The target is a polyhydroxyalkanoic acid system protein from Halieaceae, or possibly one domain of it, and the binder is a 122-residue nanobody.

Target sequence: MSDIRLSRTHSLSSEEREVVMSALVEYLVETLNATVKRSTDRVTFRGKGYGGHVTLDAGTVEGSVRLGGMMKPLKGVISREIGKVLDNYLGAP

Starting nanobody: QVQLQESGGGLVQAGGSLRLSCAASGRTSGIITYGWFRQAPGKEREFVAAVFTVANMSYNADSVKGRFTISRDNAKNTVSLQMNSLKPEDTAVYYCAAAERIVTTAEYFDYWGQGTQVTVSS

This is the structural model for those sequences.
């Protein structure tokens, strides 16, 4: 069960998708100190009080985040910040 | 409100080198992509190279791969295009561009410089 689910369409080329995935991995590791596992279309991550995955394929991005008890009250704020990051990486819907 | 100013264009012999610079000013904190495009007479603007503020990577069009290198100097807020092994078909107006998203397609770039002419003689 996840606390935050997201799904959005996009028109990114394969090259642009690689940049997005690389930027996401760098952010998770360097800024959030998460443990990250990456495959071709998917990033799985785990950090203190959170974990989840992001899948970015040819036409959609889908993601799921589970929050620990201390972070659950911040679900709304975290969801809105994820939306802003998606706008920056993918462009506004 | 981002302004881009290109410099470094000129006339150069085939096989030679040239370095273009692009100074960015204004509200640059939201910029995610800096790129170079070029346009020869009668042709559409063509992507050349891009560098991203959110990742340690750059991307070059196949036609310039191995010959051109895009780089960014965060301290000076400048983007450069080192152009080596120049060919007559590289002759074009070169434009610096910036976008507030990850992109390499011209129509999604928000800010553009005025362009600088590069002419490669045979």
């Amino acid at each position: 069960m996840s606390d935050i689910r997201l799904s959005r369409t996009h028109s990114l080329s394969s090259e642009e998708r690689e940049v997005v995935m690389s930027a996401l991995v760098e952010y998770l590791v360097e800024t959030l100190n998460a443990t990250v596992k990456r495959s071709t279309d998917r990033v799985t991550f785990r950090g203190k009080g959170y974990g989840g995955h992001v899948t970015l394929d040819a036409g959609t991005v889908e993601g799921s985040v589970r929050l620990g008890g201390m972070m659950k009250p911040l679900k709304g704020v975290i969801s809105r910040e994820i939306g802003k990051v998606l706008d920056n990486y993918l462009g506004a819907p | 409100q981002v302004q881009l100013q290109e410099s470094g264009g000129g006339l150069v012999q085939a096989g030679g080198s040239l370095r273009l610079s692009c100074a960015a000013s204004g509200r640059t904190s939201g910029i995610i992509t800096y790129g170079w495009f070029r346009q020869a007479p009668g042709k559409e603007r063509e992507f050349v190279a891009a560098v991203f503020t959110v990742a340690n990577m750059s991307y070059n069009a196949d036609s310039v791969k191995g010959r051109f290198t895009i780089s960014r100097d965060n301290a000076k807020n400048t983007v450069s295009l080192q152009m080596n092994s120049l060919k007559p078909e590289d002759t074009a107006v070169y434009y610096c561009a910036a976008a507030e998203r990850i992109v390499t397609t011209a129509e999604y770039f928000d800010y553009w410089g005025q362009g600088t002419q590069v002419t490669v003689s045979s």

The site was largely helical. One stretch of the target supplied the hydrophobic Val19, Val20 and Ala23 and the acidic Glu15, Glu16 and Glu26, another supplied Asn88, Tyr89 and Leu90, and loops bordered both. Residues are numbered sequentially along each chain, not by an antibody scheme. Every structure and every effect on binding described here was computed, not measured.

The first mutant changed the nanobody's Arg101 to Glu, in CDR3, and ranked far worse than the starting design. The arginine had lain against the target's Leu90 and Gly91, while the mutant could not be placed on the target with confidence. A shorter, negatively charged side chain probably suited this acid-rich site poorly.

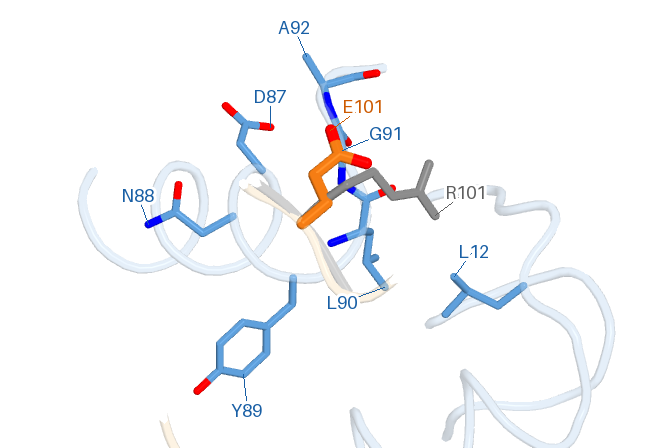
Arg101 to Glu, laid onto the earlier pose near target Leu90 and Gly91, with the old side chain gray, the new one orange and target residues blue. The close-ups each come from a single predicted structure, whose polar contacts are dashed; the text goes by what most predictions agree on, which may be fewer bonds.

Changing Tyr59 to Trp, in CDR2, made predicted binding weaker. The tyrosine had rested on the target's Glu15 and hydrogen-bonded to it. Tryptophan gave no reliable pose, perhaps because its larger ring fitted less well.

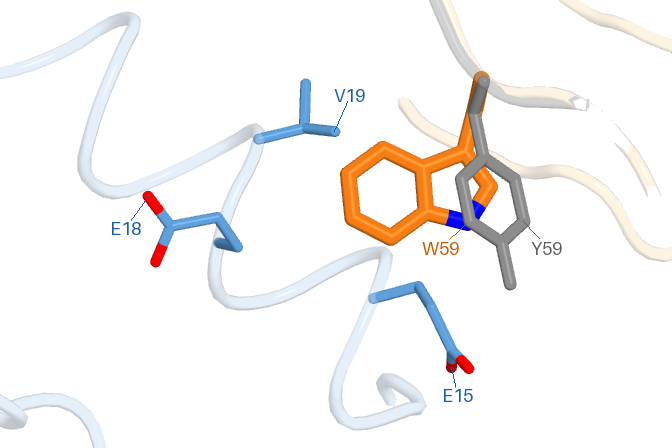
Tyr59 to Trp, laid onto the earlier pose beside target Glu15, Glu18 and Val19.

Glu100 to His, in CDR3, ranked better and was carried forward. The glutamate had only grazed the target's Asn88, and the histidine grazed Asp87 and Asn88. Such faint contacts explain little, though removing a negative charge near an acidic surface may have helped.

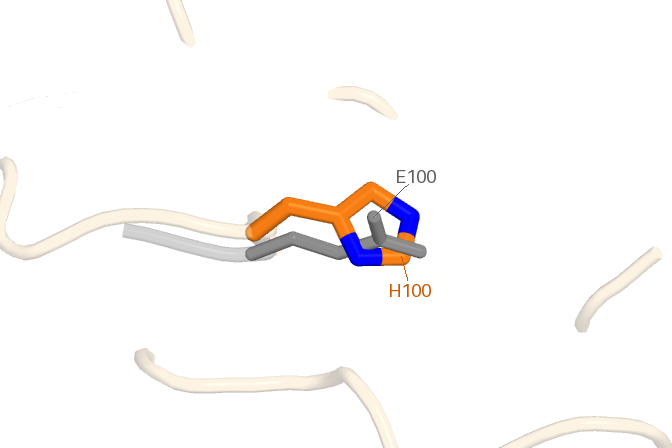
Glu100 to His, with no target residue close enough to be drawn.

With Tyr108 changed to His, also in CDR3, the nanobody was predicted to bind more weakly than the best design so far. The tyrosine had no lasting contact with the target and the mutant's pose was uncertain, so the contacts offered no explanation.

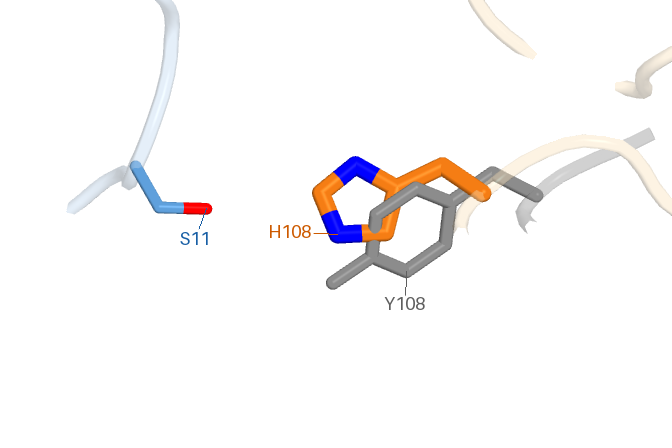
Tyr108 to His near target Ser11.

Ile102 to Ala was predicted to diminish binding sharply. This CDR3 isoleucine had nestled against the target's Val19, Val20 and Tyr89, and its backbone had hydrogen-bonded to that of Tyr89. The mutant had no dependable pose. A methyl group was probably too small to cover the hydrophobic patch and hold the loop in place.

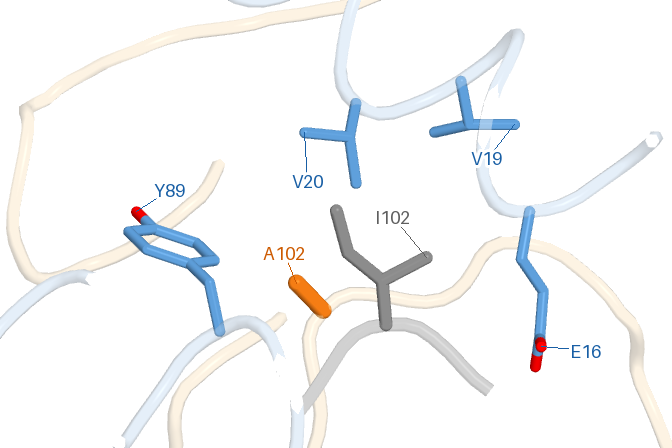
Ile102 to Ala among target Glu16, Val19, Val20 and Tyr89.

Next came Arg101 to Leu, which ranked far worse. Leucine might seem a natural partner for the target's Leu90, yet no convincing complex emerged. Together with the glutamate result, this suggested that the position needed arginine's reach, its positive charge or both.

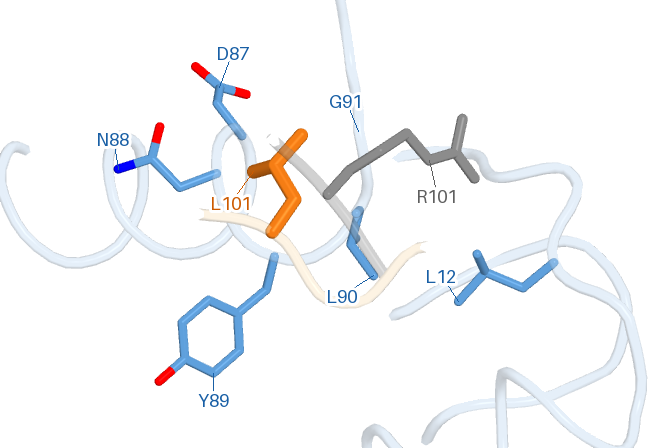
Arg101 to Leu near target Tyr89, Leu90 and Gly91.

Predicted binding was much weaker after changing Thr53 to Ser in CDR2. The threonine had made no steady contact with the target, but without its methyl group the pose became unreliable. It may have shaped the loop for its neighbours Phe52 and Val54, which met the target's Val19 and Tyr89, respectively.

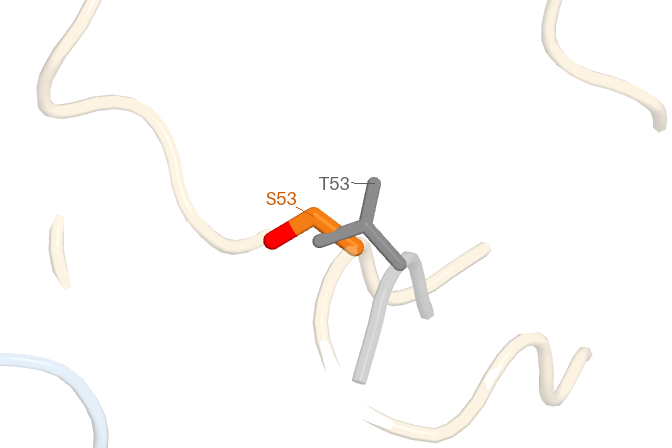
Thr53 to Ser, with no target residue close enough to be drawn.

The mutant changing Ala55 to Pro ranked far worse. This CDR2 alanine had sat against the target's Ala23, and the proline version could not be positioned with any certainty. Proline restricts the backbone and removes its amide hydrogen, which could have distorted the loop.

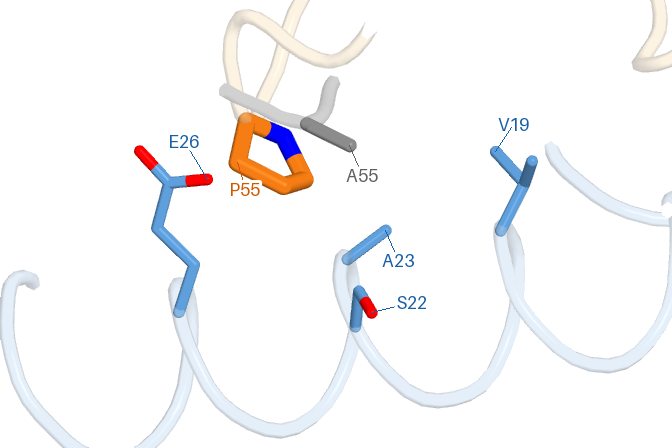
Ala55 to Pro, laid onto the earlier pose near target Val19, Ser22, Ala23 and Glu26.

Met57 to Ser, further along CDR2, was predicted to diminish binding. Methionine had stretched over the target's Val19 and Ser22, whereas serine kept no steady contact. The short, polar side chain apparently could not replace that nonpolar coverage.

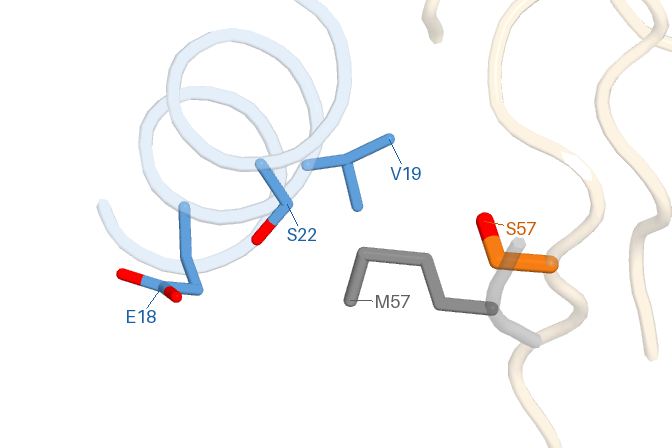
Met57 to Ser beside target Glu18, Val19 and Ser22.

Changing Asn56 to Ser, in the same loop, was predicted to boost binding greatly. Asparagine had hydrogen-bonded to the target's Glu26 only through its backbone. Serine kept that bond and added one from its side chain, probably because its hydroxyl lay at a suitable distance from the carboxylate. The best design so far now carried Ser56 and His100.

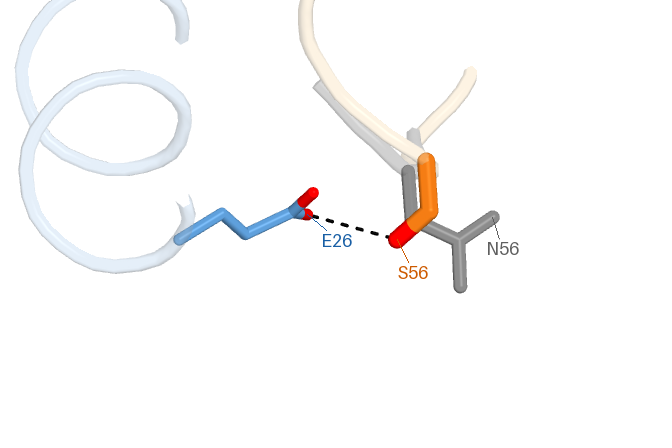
Asn56 to Ser beside target Glu26.

Tyr108 to His, tried again on this new background, ranked far worse. The tyrosine now brushed the target's Ser11, and histidine again left the pose in doubt. So light a contact hardly accounted for the loss, and the larger, more hydrophobic ring may instead have supported CDR3.

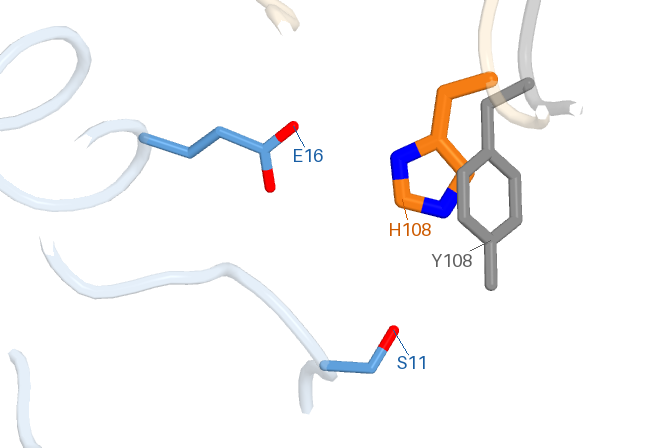
Tyr108 to His near target Ser11 and Glu16.

Ser56 to Thr left predicted binding about the same, and serine stayed. Threonine preserved the backbone and side-chain hydrogen bonds to the target's Glu26 and also leaned against that residue. The shared hydroxyl seemed to be what mattered, with the extra methyl adding little.

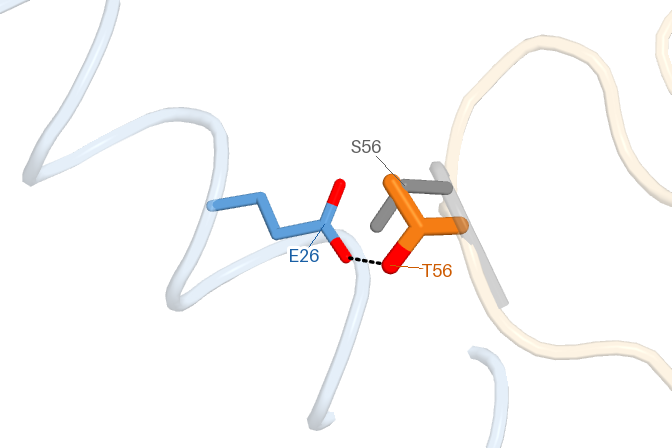
Ser56 to Thr beside target Glu26.

In CDR1, changing Ile32 to Leu gave a mutant predicted to bind much more weakly. Isoleucine had packed against the target's Asn88. Leucine touched both Asn88 and Tyr89, and the nanobody's Arg101 gained a hydrogen bond to the backbone of target Leu90. These additions did not explain the result, though isoleucine's branching close to the backbone may have fitted better.

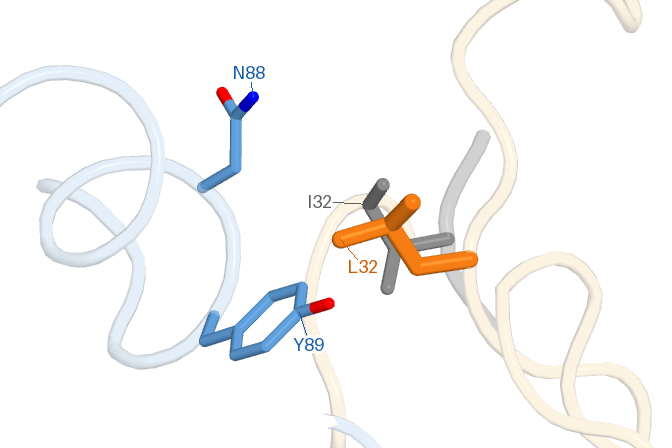
Ile32 to Leu beside target Asn88 and Tyr89.

Tyr108 to Phe ranked about level with the best design so far and was not kept. The faint contact with the target's Ser11 disappeared at no evident cost. Set beside histidine, this suggested that the six-membered ring mattered more than the hydroxyl.

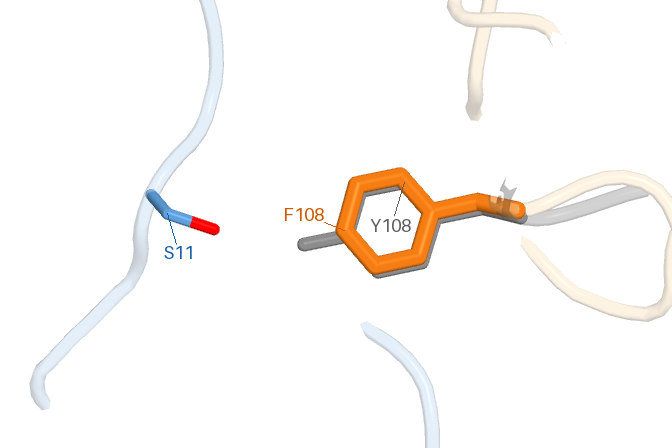
Tyr108 to Phe near target Ser11.

When Tyr59 to Trp was repeated, predicted binding was far weaker. In this background tyrosine simply rested on the target's Glu15, while tryptophan hydrogen-bonded to Glu15 and spread across Glu15, Glu18 and Val19. The broader contact did not account for the outcome, but both attempts were consistent with a ring too bulky to sit comfortably.

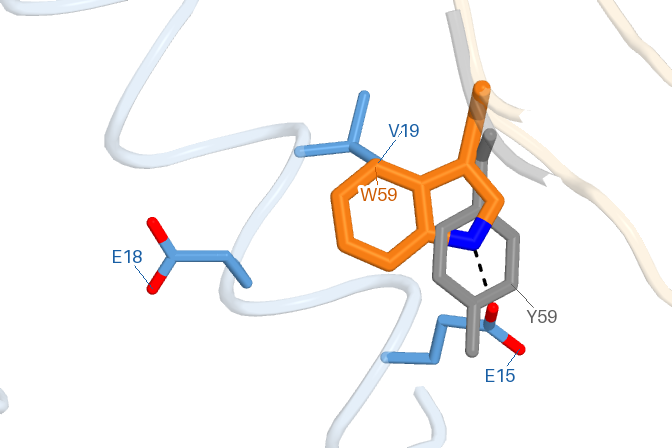
Tyr59 to Trp against target Glu15, Glu18 and Val19.

Val103 to Ala, in CDR3, ranked far better and joined Ser56 and His100 in the best design so far. Both valine and alanine only skimmed the target's Glu16, and the differences lay elsewhere. The nanobody's Arg101 gained a salt bridge with Glu16 and a hydrogen bond to target Ser11, while its Tyr59 picked up a contact with target Val19 that its Met57 lost. The smaller side chain plausibly let CDR3 settle so that the arginine could reach these partners.

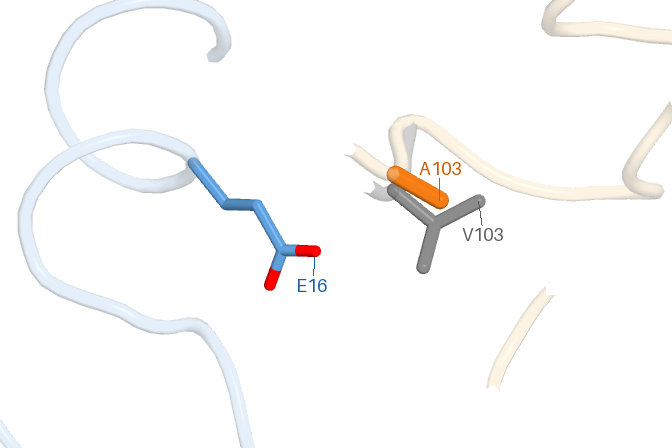
Val103 to Ala near target Glu16.

With Met57 changed to Lys, the nanobody was predicted to bind more weakly. Methionine had by now come to lie on the target's Ser22 and Ala23. Lysine held no steady contact, and the nanobody's Arg101 lost its hydrogen bond to target Ser11. As with serine, a polar replacement seemed ill suited to this spot, even a long, positive one on an acidic helix.

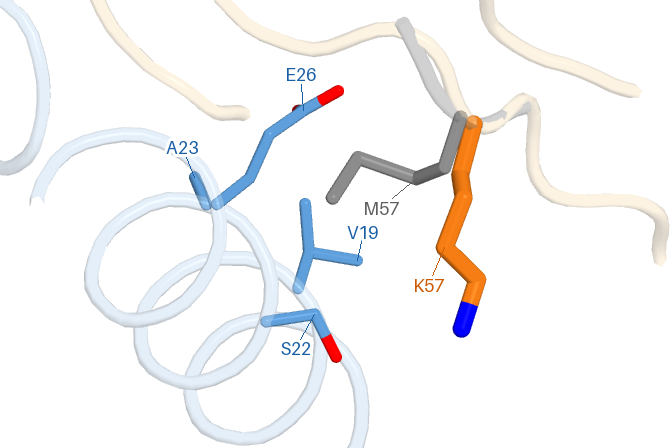
Met57 to Lys near target Val19, Ser22, Ala23 and Glu26.

Ile32 to Trp ranked far worse. Where isoleucine had rested on the target's Asn88, tryptophan yielded no trustworthy pose. Taken with leucine, this pointed to a position sensitive to side-chain shape.

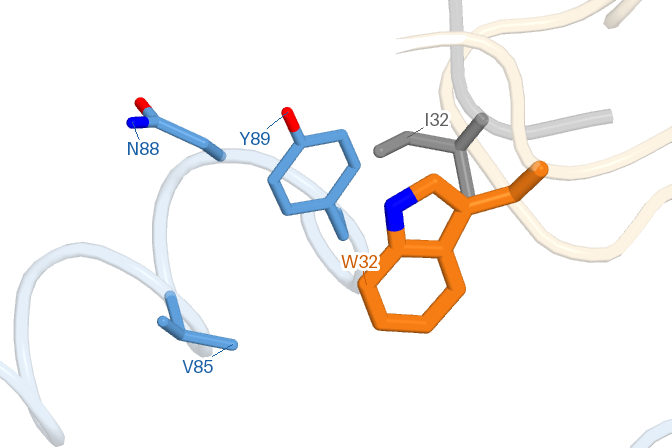
Ile32 to Trp near target Val85, Asn88 and Tyr89.

The best design overall combined Asn56 to Ser, Glu100 to His and Val103 to Ala. It was predicted to bind far more tightly than the starting nanobody, and its interface was modelled with confidence.

Final nanobody: QVQLQESGGGLVQAGGSLRLSCAASGRTSGIITYGWFRQAPGKEREFVAAVFTVASMSYNADSVKGRFTISRDNAKNTVSLQMNSLKPEDTAVYYCAAAHRIATTAEYFDYWGQGTQVTVSS

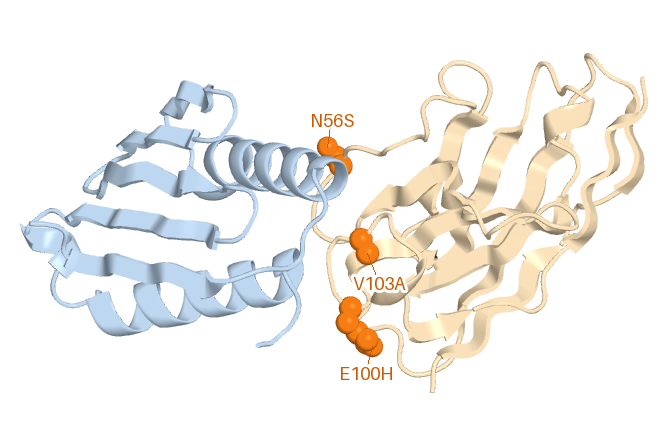
The final complex, with the target pale blue, the nanobody pale orange and the side chains that differ from the start as orange spheres.

For this target, the predictions favored a hydrophobic centre ringed by polar contacts. At the centre, the nanobody's Ile102 covered target Val19, Val20 and Tyr89, flanked by nanobody Phe52, Val54, Ala55 and Met57, with Tyr59 on target Glu15 and Val19 and Ile32 on target Asn88. At the rim, they favored a small hydroxyl side chain at position 56 for target Glu26, and arginine at 101 for target Glu16 and Ser11. The backbones of nanobody Thr104 and Thr105 also hydrogen-bonded to Glu16. Positions with little direct contact mattered too: alanine was preferred at 103, histidine at 100, threonine at 53, and tyrosine or phenylalanine at 108.

The predictions disfavored glutamate at 100 or 101, leucine at 101, a small side chain at 102, polar residues at 57, proline at 55, serine at 53, histidine at 108, tryptophan at 59, and leucine or tryptophan at 32. Side chains that fitted the site and let their neighbours reach the target generally fared better than those that merely touched more of it.